The target is large ribosomal subunit protein uL22 from Thiobacillus denitrificans.

Target sequence: MEVSAILRGTRLSAQKGRLVADQIRGLRVEKALNILAFSPKKGAGIIKKVLESAIANAEHNEGADIDALKVKTIYVDQGSVLKRFTARAKGRGNRISKPTCHITVTVGD

Starting nanobody, numbered sequentially along the chain: QLQLVESGGGLVQAGGSMRLSCAASRNVGNYTTGWHRQAPGKQRELVAKILVRFPRYADSVKGRFTISRDNTKNTVYLQMNSLKVEDTAVYYCAARDAYIDRRYWGQGTQVTVSS

Folding the sequences together gives this model.
């Protein structure tokens, strides 16, 4: 049994997201949540929420035993780049590039 | 070292309610915390736990027991309703650090359910 959750277009670079994803891939969900809960990285908080959604979906939809779940797959795809324009009173505006990514977490027993 | 102290046990009639408390010596929000019980002549068994924010229950207590945690007081609770004689046991508070695979136990509190 496998159940997924996805978060599209979150403000986090794919490279930074993959660093956190690599720390939890293949682990039991209890250990994965523990690692994410202690991590100060922005990506950890984001991925923790996606993992929690996948766990909740597995329990609600399939009646899964949470103690048997593992992070089967997790991957981070590059999303659109958000472009911002910051106006200045006396000069040209600045372009600011804000990377986004899509995070997919699959849990299963 | 994490210390756990249970309270709230005692004698209660069948059908009654009781609330157990487990005071932790420090914040346990990142631990899996819960309750186990051991009846005379039986092995210790899981009753309820909170895996981060996901409560889990043994089948024998589902719908009757509720586990909760107050992280501001470092305390884990077990609300036990519709108690049965079969619930008679010593109840132990537990906390598990899943990263180092270590479990901490309290000393236990006796719950006795009379008919």
């Amino acid at each position: 049994m496998e159940v997924s959750a996805i978060l599209r277009g979150t403000r986090l670079s794919a490279q930074k997201g993959r660093l956190v994803a690599d720390q939890i891939r293949g682990l039991r969900v209890e250990k994965a949540l523990n690692i994410l809960a202690f991590s100060p990285k922005k990506g950890a908080g984001i991925i923790k929420k996606v993992l929690e959604s996948a766990i909740a979906n597995a329990e609600h939809n399939e009646g899964a035993d949470i103690d048997a779940l593992k992070v089967k797959t997790i991957y981070v795809d590059q999303g659109s780049v958000l472009k911002r324009f910051t106006a200045r009173a006396k000069g040209r505006g600045n372009r600011i590039s804000k990377p986004t990514c899509h995070i997919t977490v699959t849990v299963g027993d | 070292q994490l210390q756990l102290v249970e309270s709230g046990g005692g004698l209660v009639q069948a059908g009654g309610s009781m609330r157990l408390s487990c005071a932790a010596s420090r914040n346990v929000g990142n631990y899996t915390t819960g309750w186990h019980r051991q009846a005379p002549g039986k092995q210790r068994e899981l009753v309820a736990k909170i895996l981060v924010r996901f409560p889990r229950y043994a089948d024998s207590v589902k719908g009757r027991f509720t586990i909760s945690r107050d992280n501001t007081k470092n305390t884990v609770y077990l609300q036990m309703n519709s108690l049965k004689v079969e619930d008679t046991a010593v109840y132990y508070c537990a906390a598990r650090d899943a990263y180092i695979d270590r479990r901490y136990w309290g000393q236990g509190t006796q719950v006795t359910v009379s008919s």

Every structure and outcome here comes from a prediction model, and none rests on a binding measurement.

If the replacement V52S is made, the nanobody is predicted to bind the target better. V52, in the binder's CDR2, rests against target L33. Serine keeps that contact and adds a hydrogen bond to target E52. A small hydroxyl probably suits this spot because it offers the carboxylate a partner, which valine cannot do. S52 is carried forward.

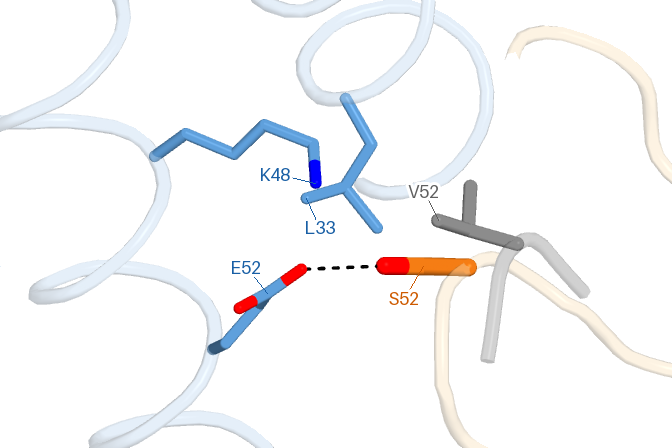
V52S is shown with the old side chain in gray, the new one in orange, and target L33, K48 and E52 in blue. Dashes in these pictures mark polar contacts in a single prediction; the text follows the consensus of the predictions, so the two can differ.

What R53D does to predicted binding, relative to the best design so far, is reduce it. The CDR2 arginine lies along target E52 and forms a salt bridge with it, whereas aspartate puts a negative charge beside that glutamate. New contacts from binder L51 to target L33 and binder D97 to target F38 apparently cannot make up for turning attraction into repulsion. R53 stays.

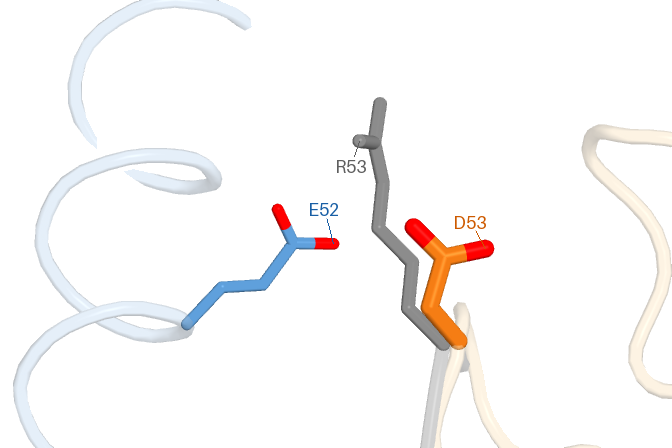
R53D is shown beside target E52.

With L51K, predicted affinity is sharply down. L51 in CDR2 sits against target E30 and I66, and the lysine variant cannot be placed on the target with confidence. A nearby glutamate might seem to invite a positive charge, but the likelier reading is that this position needs a nonpolar surface against I66. The leucine is kept.

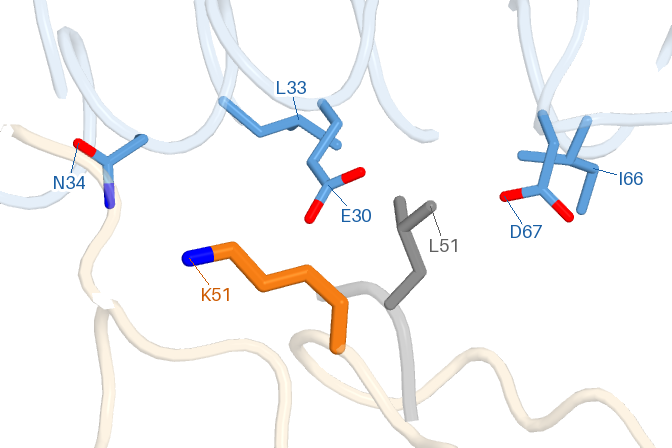
The L51K variant is laid onto the earlier design's pose, among target E30, L33, N34, I66 and D67.

If Y99P is made, the nanobody is expected to bind about equally well. The CDR3 tyrosine touches target K31 and I35, while proline touches target N34 instead. That so different a residue is tolerated suggests the aromatic ring is not essential here. With nothing gained, the design keeps Y99.

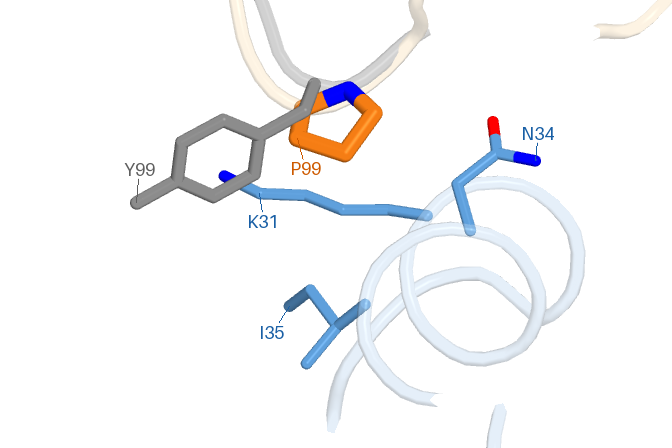
Y99P is shown with target K31, N34 and I35.

The effect of F54K on modelled binding is a large reduction. F54 in CDR2 nestles among target E52, I55, A56 and I66, a mostly nonpolar patch on helical surface. The variant has no reliable pose to inspect, but a flexible chain ending in a charge is presumably a poor substitute for a flat hydrophobic ring. F54 remains.

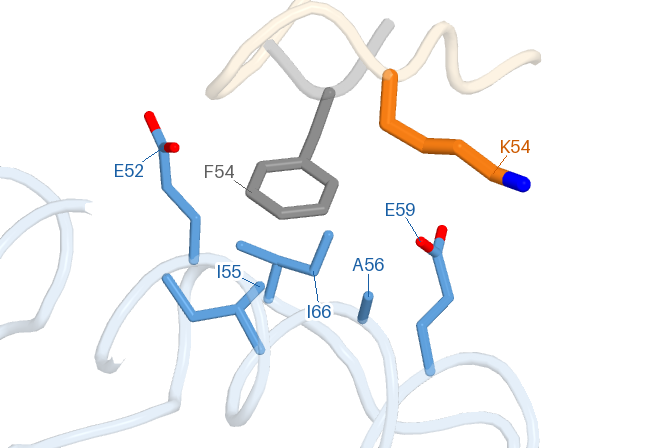
F54K is shown with target E52, I55, A56, E59 and I66.

The next step pairs F54L with A98Y, and computed affinity falls steeply. Leucine stays hydrophobic but offers less surface to the patch around target I55 and I66, while tyrosine adds bulk in CDR3 where alanine meets target E30. No dependable binding mode emerges. Either replacement could be responsible, or both, and neither is kept.

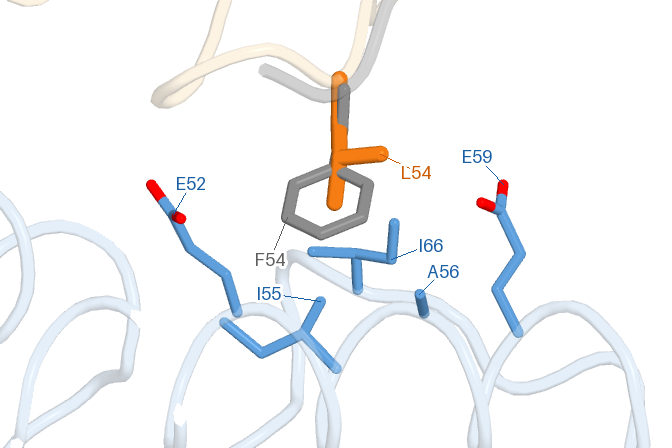
F54L is shown against target E52, I55, A56, E59 and I66.

If F54T is made, the nanobody is predicted to bind far worse, and its placement becomes uncertain. Threonine is short, branched close to the backbone and partly polar. It probably cannot span target I55, A56 and I66 as the phenyl ring does, which suggests that the trouble with lysine here goes beyond its charge. The design is unchanged.

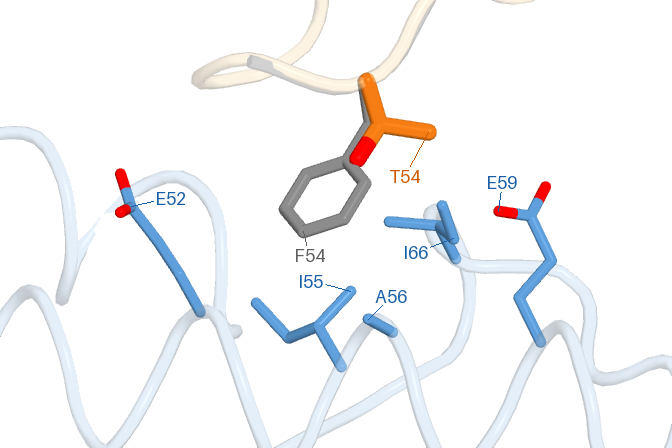
The F54T variant is overlaid on the earlier design's pose, with target E52, I55, A56, E59 and I66.

What S52K does to expected binding is weaken it severely. The binder's serine touches target L33 and hydrogen bonds to target E52. Lysine could in principle pair with that glutamate, yet the model finds no convincing complex. Its length may be hard to accommodate, and its charge may sit badly near target K48. Serine is retained.

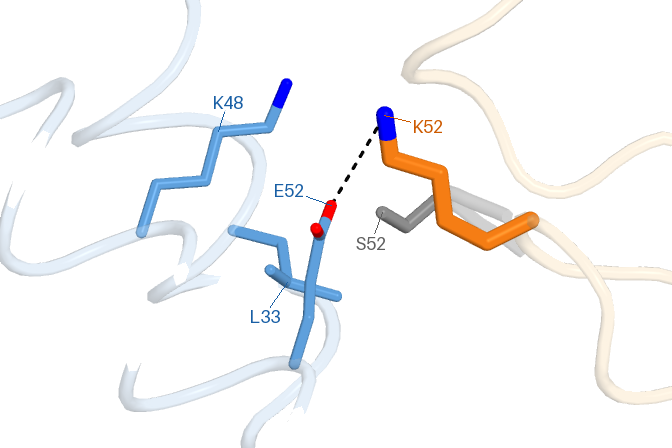
S52K is shown with target L33, K48 and E52.

For F54Y, predicted affinity is far lower. The replacement only adds a hydroxyl to the ring that lies against target E52, I55, A56 and I66, but that is enough to leave the pose in doubt. The inference is a close, nonpolar fit, with either no room for the oxygen or no partner to repay its loss of water. Phenylalanine stays.

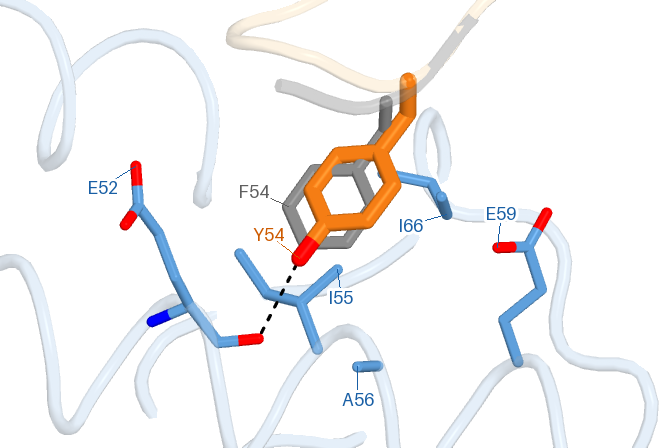
F54Y is shown among target E52, I55, A56, E59 and I66.

If N30F and F54N are made together, the nanobody is expected to bind much worse. N30 in CDR1 has a backbone hydrogen bond to target N34 and leans on target A37 and F38, while F54 covers the patch around target I55. The variant yields no trustworthy contacts. Earlier steps make the loss of F54 the natural suspect, but N30F cannot be judged separately. Both are dropped.

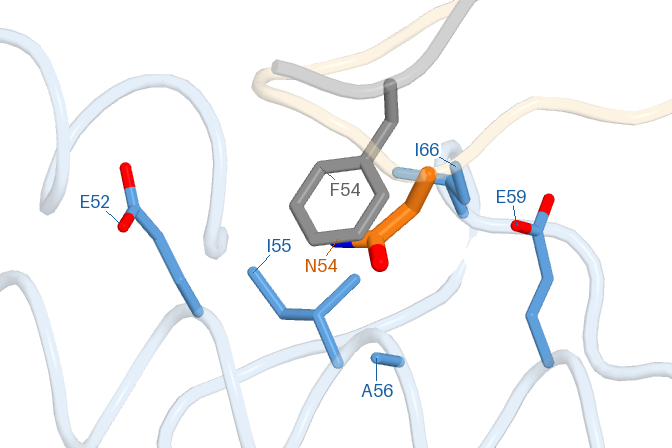
F54N is shown with target E52, I55, A56, E59 and I66.

Relative to the best design so far, R56Y reduces predicted binding. In that design, R56 in CDR2 forms salt bridges with target E59 and D65 and lies against target I66. Tyrosine only grazes target A64 and D65. This acidic stretch appears to want a positive charge, which a neutral ring cannot supply, so the replacement is set aside.

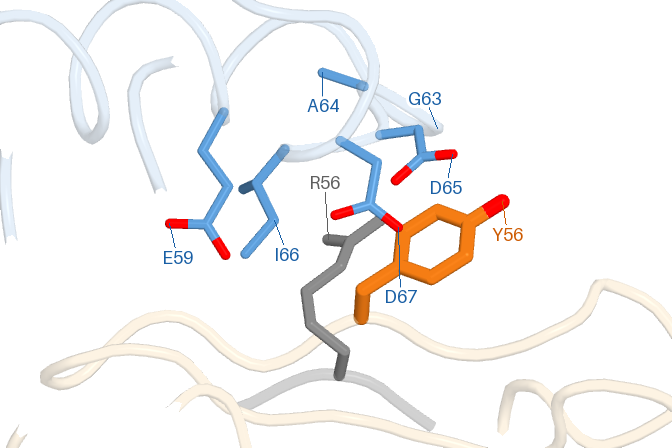
R56Y is shown near target E59, A64, D65, I66 and D67.

With S52W, modelled affinity is down. Tryptophan keeps the contact with target L33 and reaches target A37 and K48, but gives up the hydrogen bond to target E52. Binder N30 also loses its packing against target A37, and binder R53 its packing against target E52. The large ring seems to win its contacts at its neighbours' expense, and S52 remains.

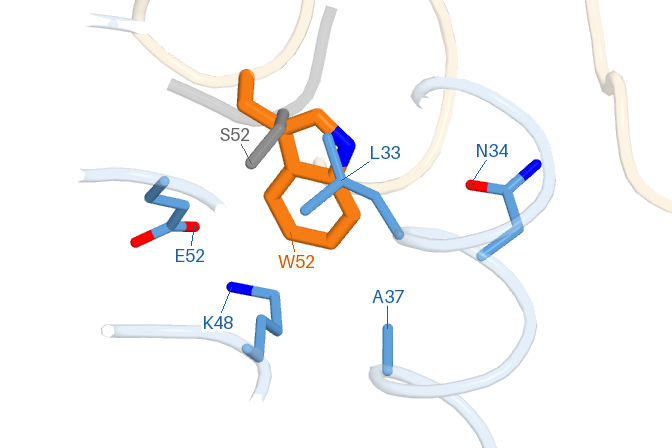
S52W is shown with target L33, N34, A37, K48 and E52.

If F54G is made, predicted binding is far worse. Glycine leaves no side chain to cover target E52, I55, A56 and I66, and it may also loosen the CDR2 backbone. The model cannot settle on a complex, consistent with the phenyl ring acting as an anchor. The replacement is discarded.

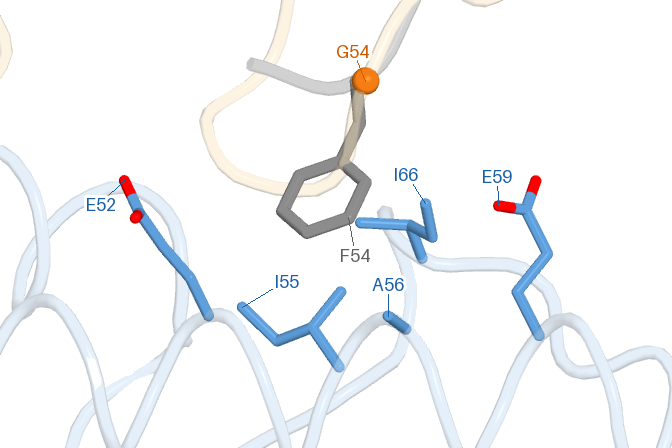
The F54G variant is laid onto the earlier design's pose, beside target E52, I55, A56, E59 and I66.

What N30K does to computed binding is improve it. Lysine makes the same contacts as asparagine, a backbone hydrogen bond to target N34 and packing against target A37 and F38, so the local contacts do not explain the gain. Elsewhere, binder T32 now packs against target E30, and binder A98 gains a backbone hydrogen bond to target N34. A subtle reseating of the loops may be responsible. K30 is carried forward with S52.

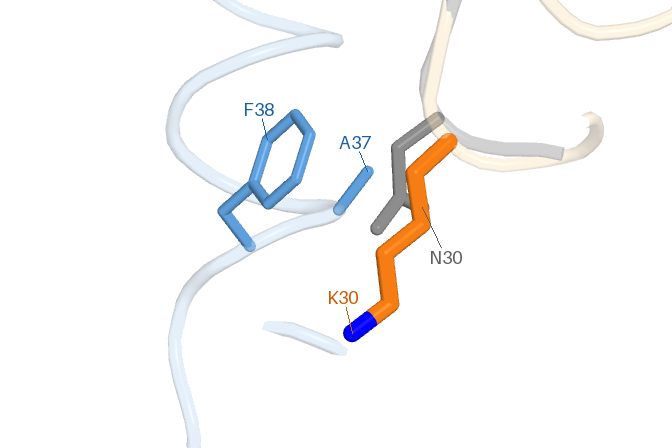
N30K is shown against target A37 and F38.

For R56F, expected affinity drops. Phenylalanine lies against target I66 and D67, and binder L51 picks up target L33, but the salt bridges to target E59 and D65 are gone. As with tyrosine, aromatic packing seems a poor exchange for charge pairing at this position. The arginine is kept.

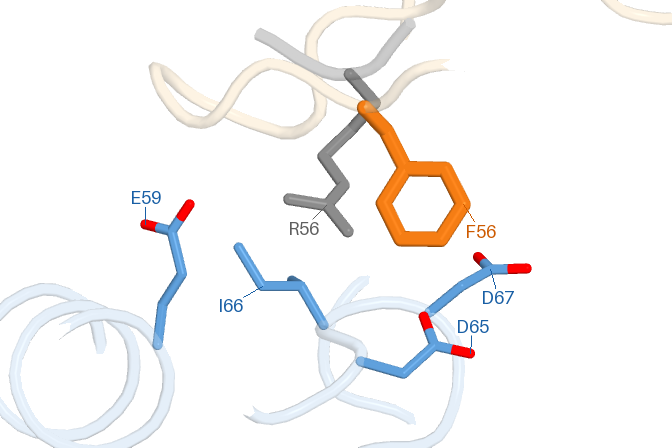
R56F is shown with target E59, D65, I66 and D67.

If A98N is made, the nanobody is predicted to bind worse. The CDR3 alanine touches target E30 and K31 and has its backbone hydrogen bond to target N34. Asparagine keeps that bond, packs against E30 and N34, and hydrogen bonds to E30.

The surroundings shift as well. Target E30 gains a salt bridge with binder K49, but loses the one with binder R96 and its packing with binder T32. Binder L51 and D97 gain contacts with target L33 and F38, respectively. Disturbing the arrangement around E30 plausibly costs more than these additions return, and alanine stays.

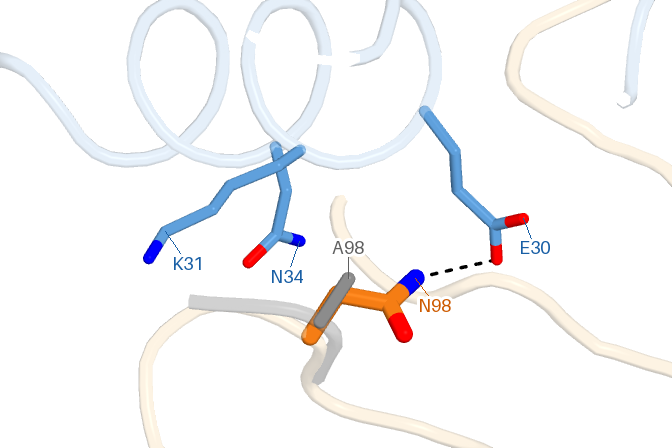
A98N is shown with target E30, K31 and N34.

The effect of R56K is to strengthen predicted binding. Arginine bridges to target E59 and D65 and touches I66, whereas lysine bridges to target D65 and D67. The gain comes even though binder A98 loses its backbone hydrogen bond to target N34. Unlike the aromatic replacements, lysine preserves the positive charge, and its compact amino group may fit the two aspartates better. K56 is adopted.

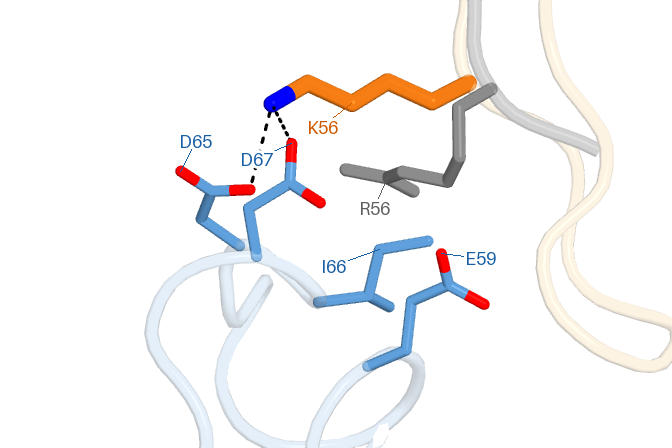
R56K is shown beside target E59, D65, I66 and D67.

With L51I and Y99V together, computed affinity is up. Isoleucine keeps leucine's contacts with target E30 and I66, offering similar nonpolar chemistry in a different shape. In the best design so far, Y99 has a backbone hydrogen bond to target N34 and touches target I35; valine keeps both and also packs against N34. Binder A98 now touches N34 too and regains its backbone bond there. CDR3 appears to sit more snugly, though the credit cannot be divided between the replacements. Both are kept.

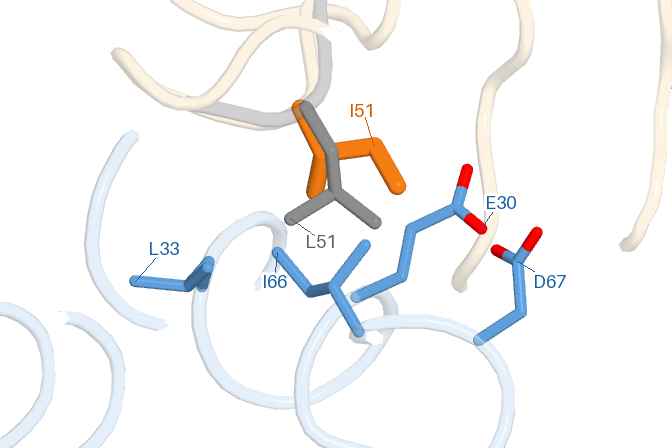
L51I is shown with target E30, L33, I66 and D67.

The best design overall carries N30K, L51I, V52S, R56K and Y99V. It is predicted to bind far better than the starting nanobody, and its interface is modelled with confidence.

Final sequence: QLQLVESGGGLVQAGGSMRLSCAASRNVGKYTTGWHRQAPGKQRELVAKIISRFPKYADSVKGRFTISRDNTKNTVYLQMNSLKVEDTAVYYCAARDAVIDRRYWGQGTQVTVSS

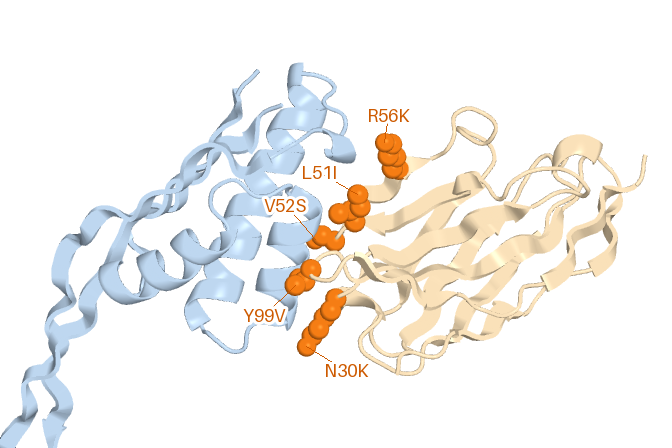
The whole final complex is shown with the target in pale blue, the binder in pale orange, and the side chains that differ from the start as orange spheres.

What the predictions favor against this target is a nonpolar core in CDR2 flanked by positive charges. Binder position 54 wants phenylalanine against target E52, I55, A56 and I66, and even tyrosine is no substitute. Position 51 suits an aliphatic side chain, leucine or isoleucine, against target E30 and I66. Position 52 does best with a small hydrogen bond donor for target E52. Around these, binder R53 pairs with target E52, and position 56 prefers lysine for target D65 and D67. Binder K49 and R96 add salt bridges to target D67 and E30, respectively, though neither is tested by replacement.

CDR1 and CDR3 hold target N34 through backbone hydrogen bonds from binder positions 30, 98 and 99. There the predictions favor lysine at 30, lying on target A37 and F38, and a small alanine at 98. Position 99 is more forgiving, with valine in the best combination. They argue against replacing F54, putting lysine at 51 or 52, adding bulk at 52 or 98, placing an acid at 53, or trading the charge at 56 for an aromatic ring. Extra contacts appear to be a poor bargain when they displace a well-placed salt bridge or hydrogen bond.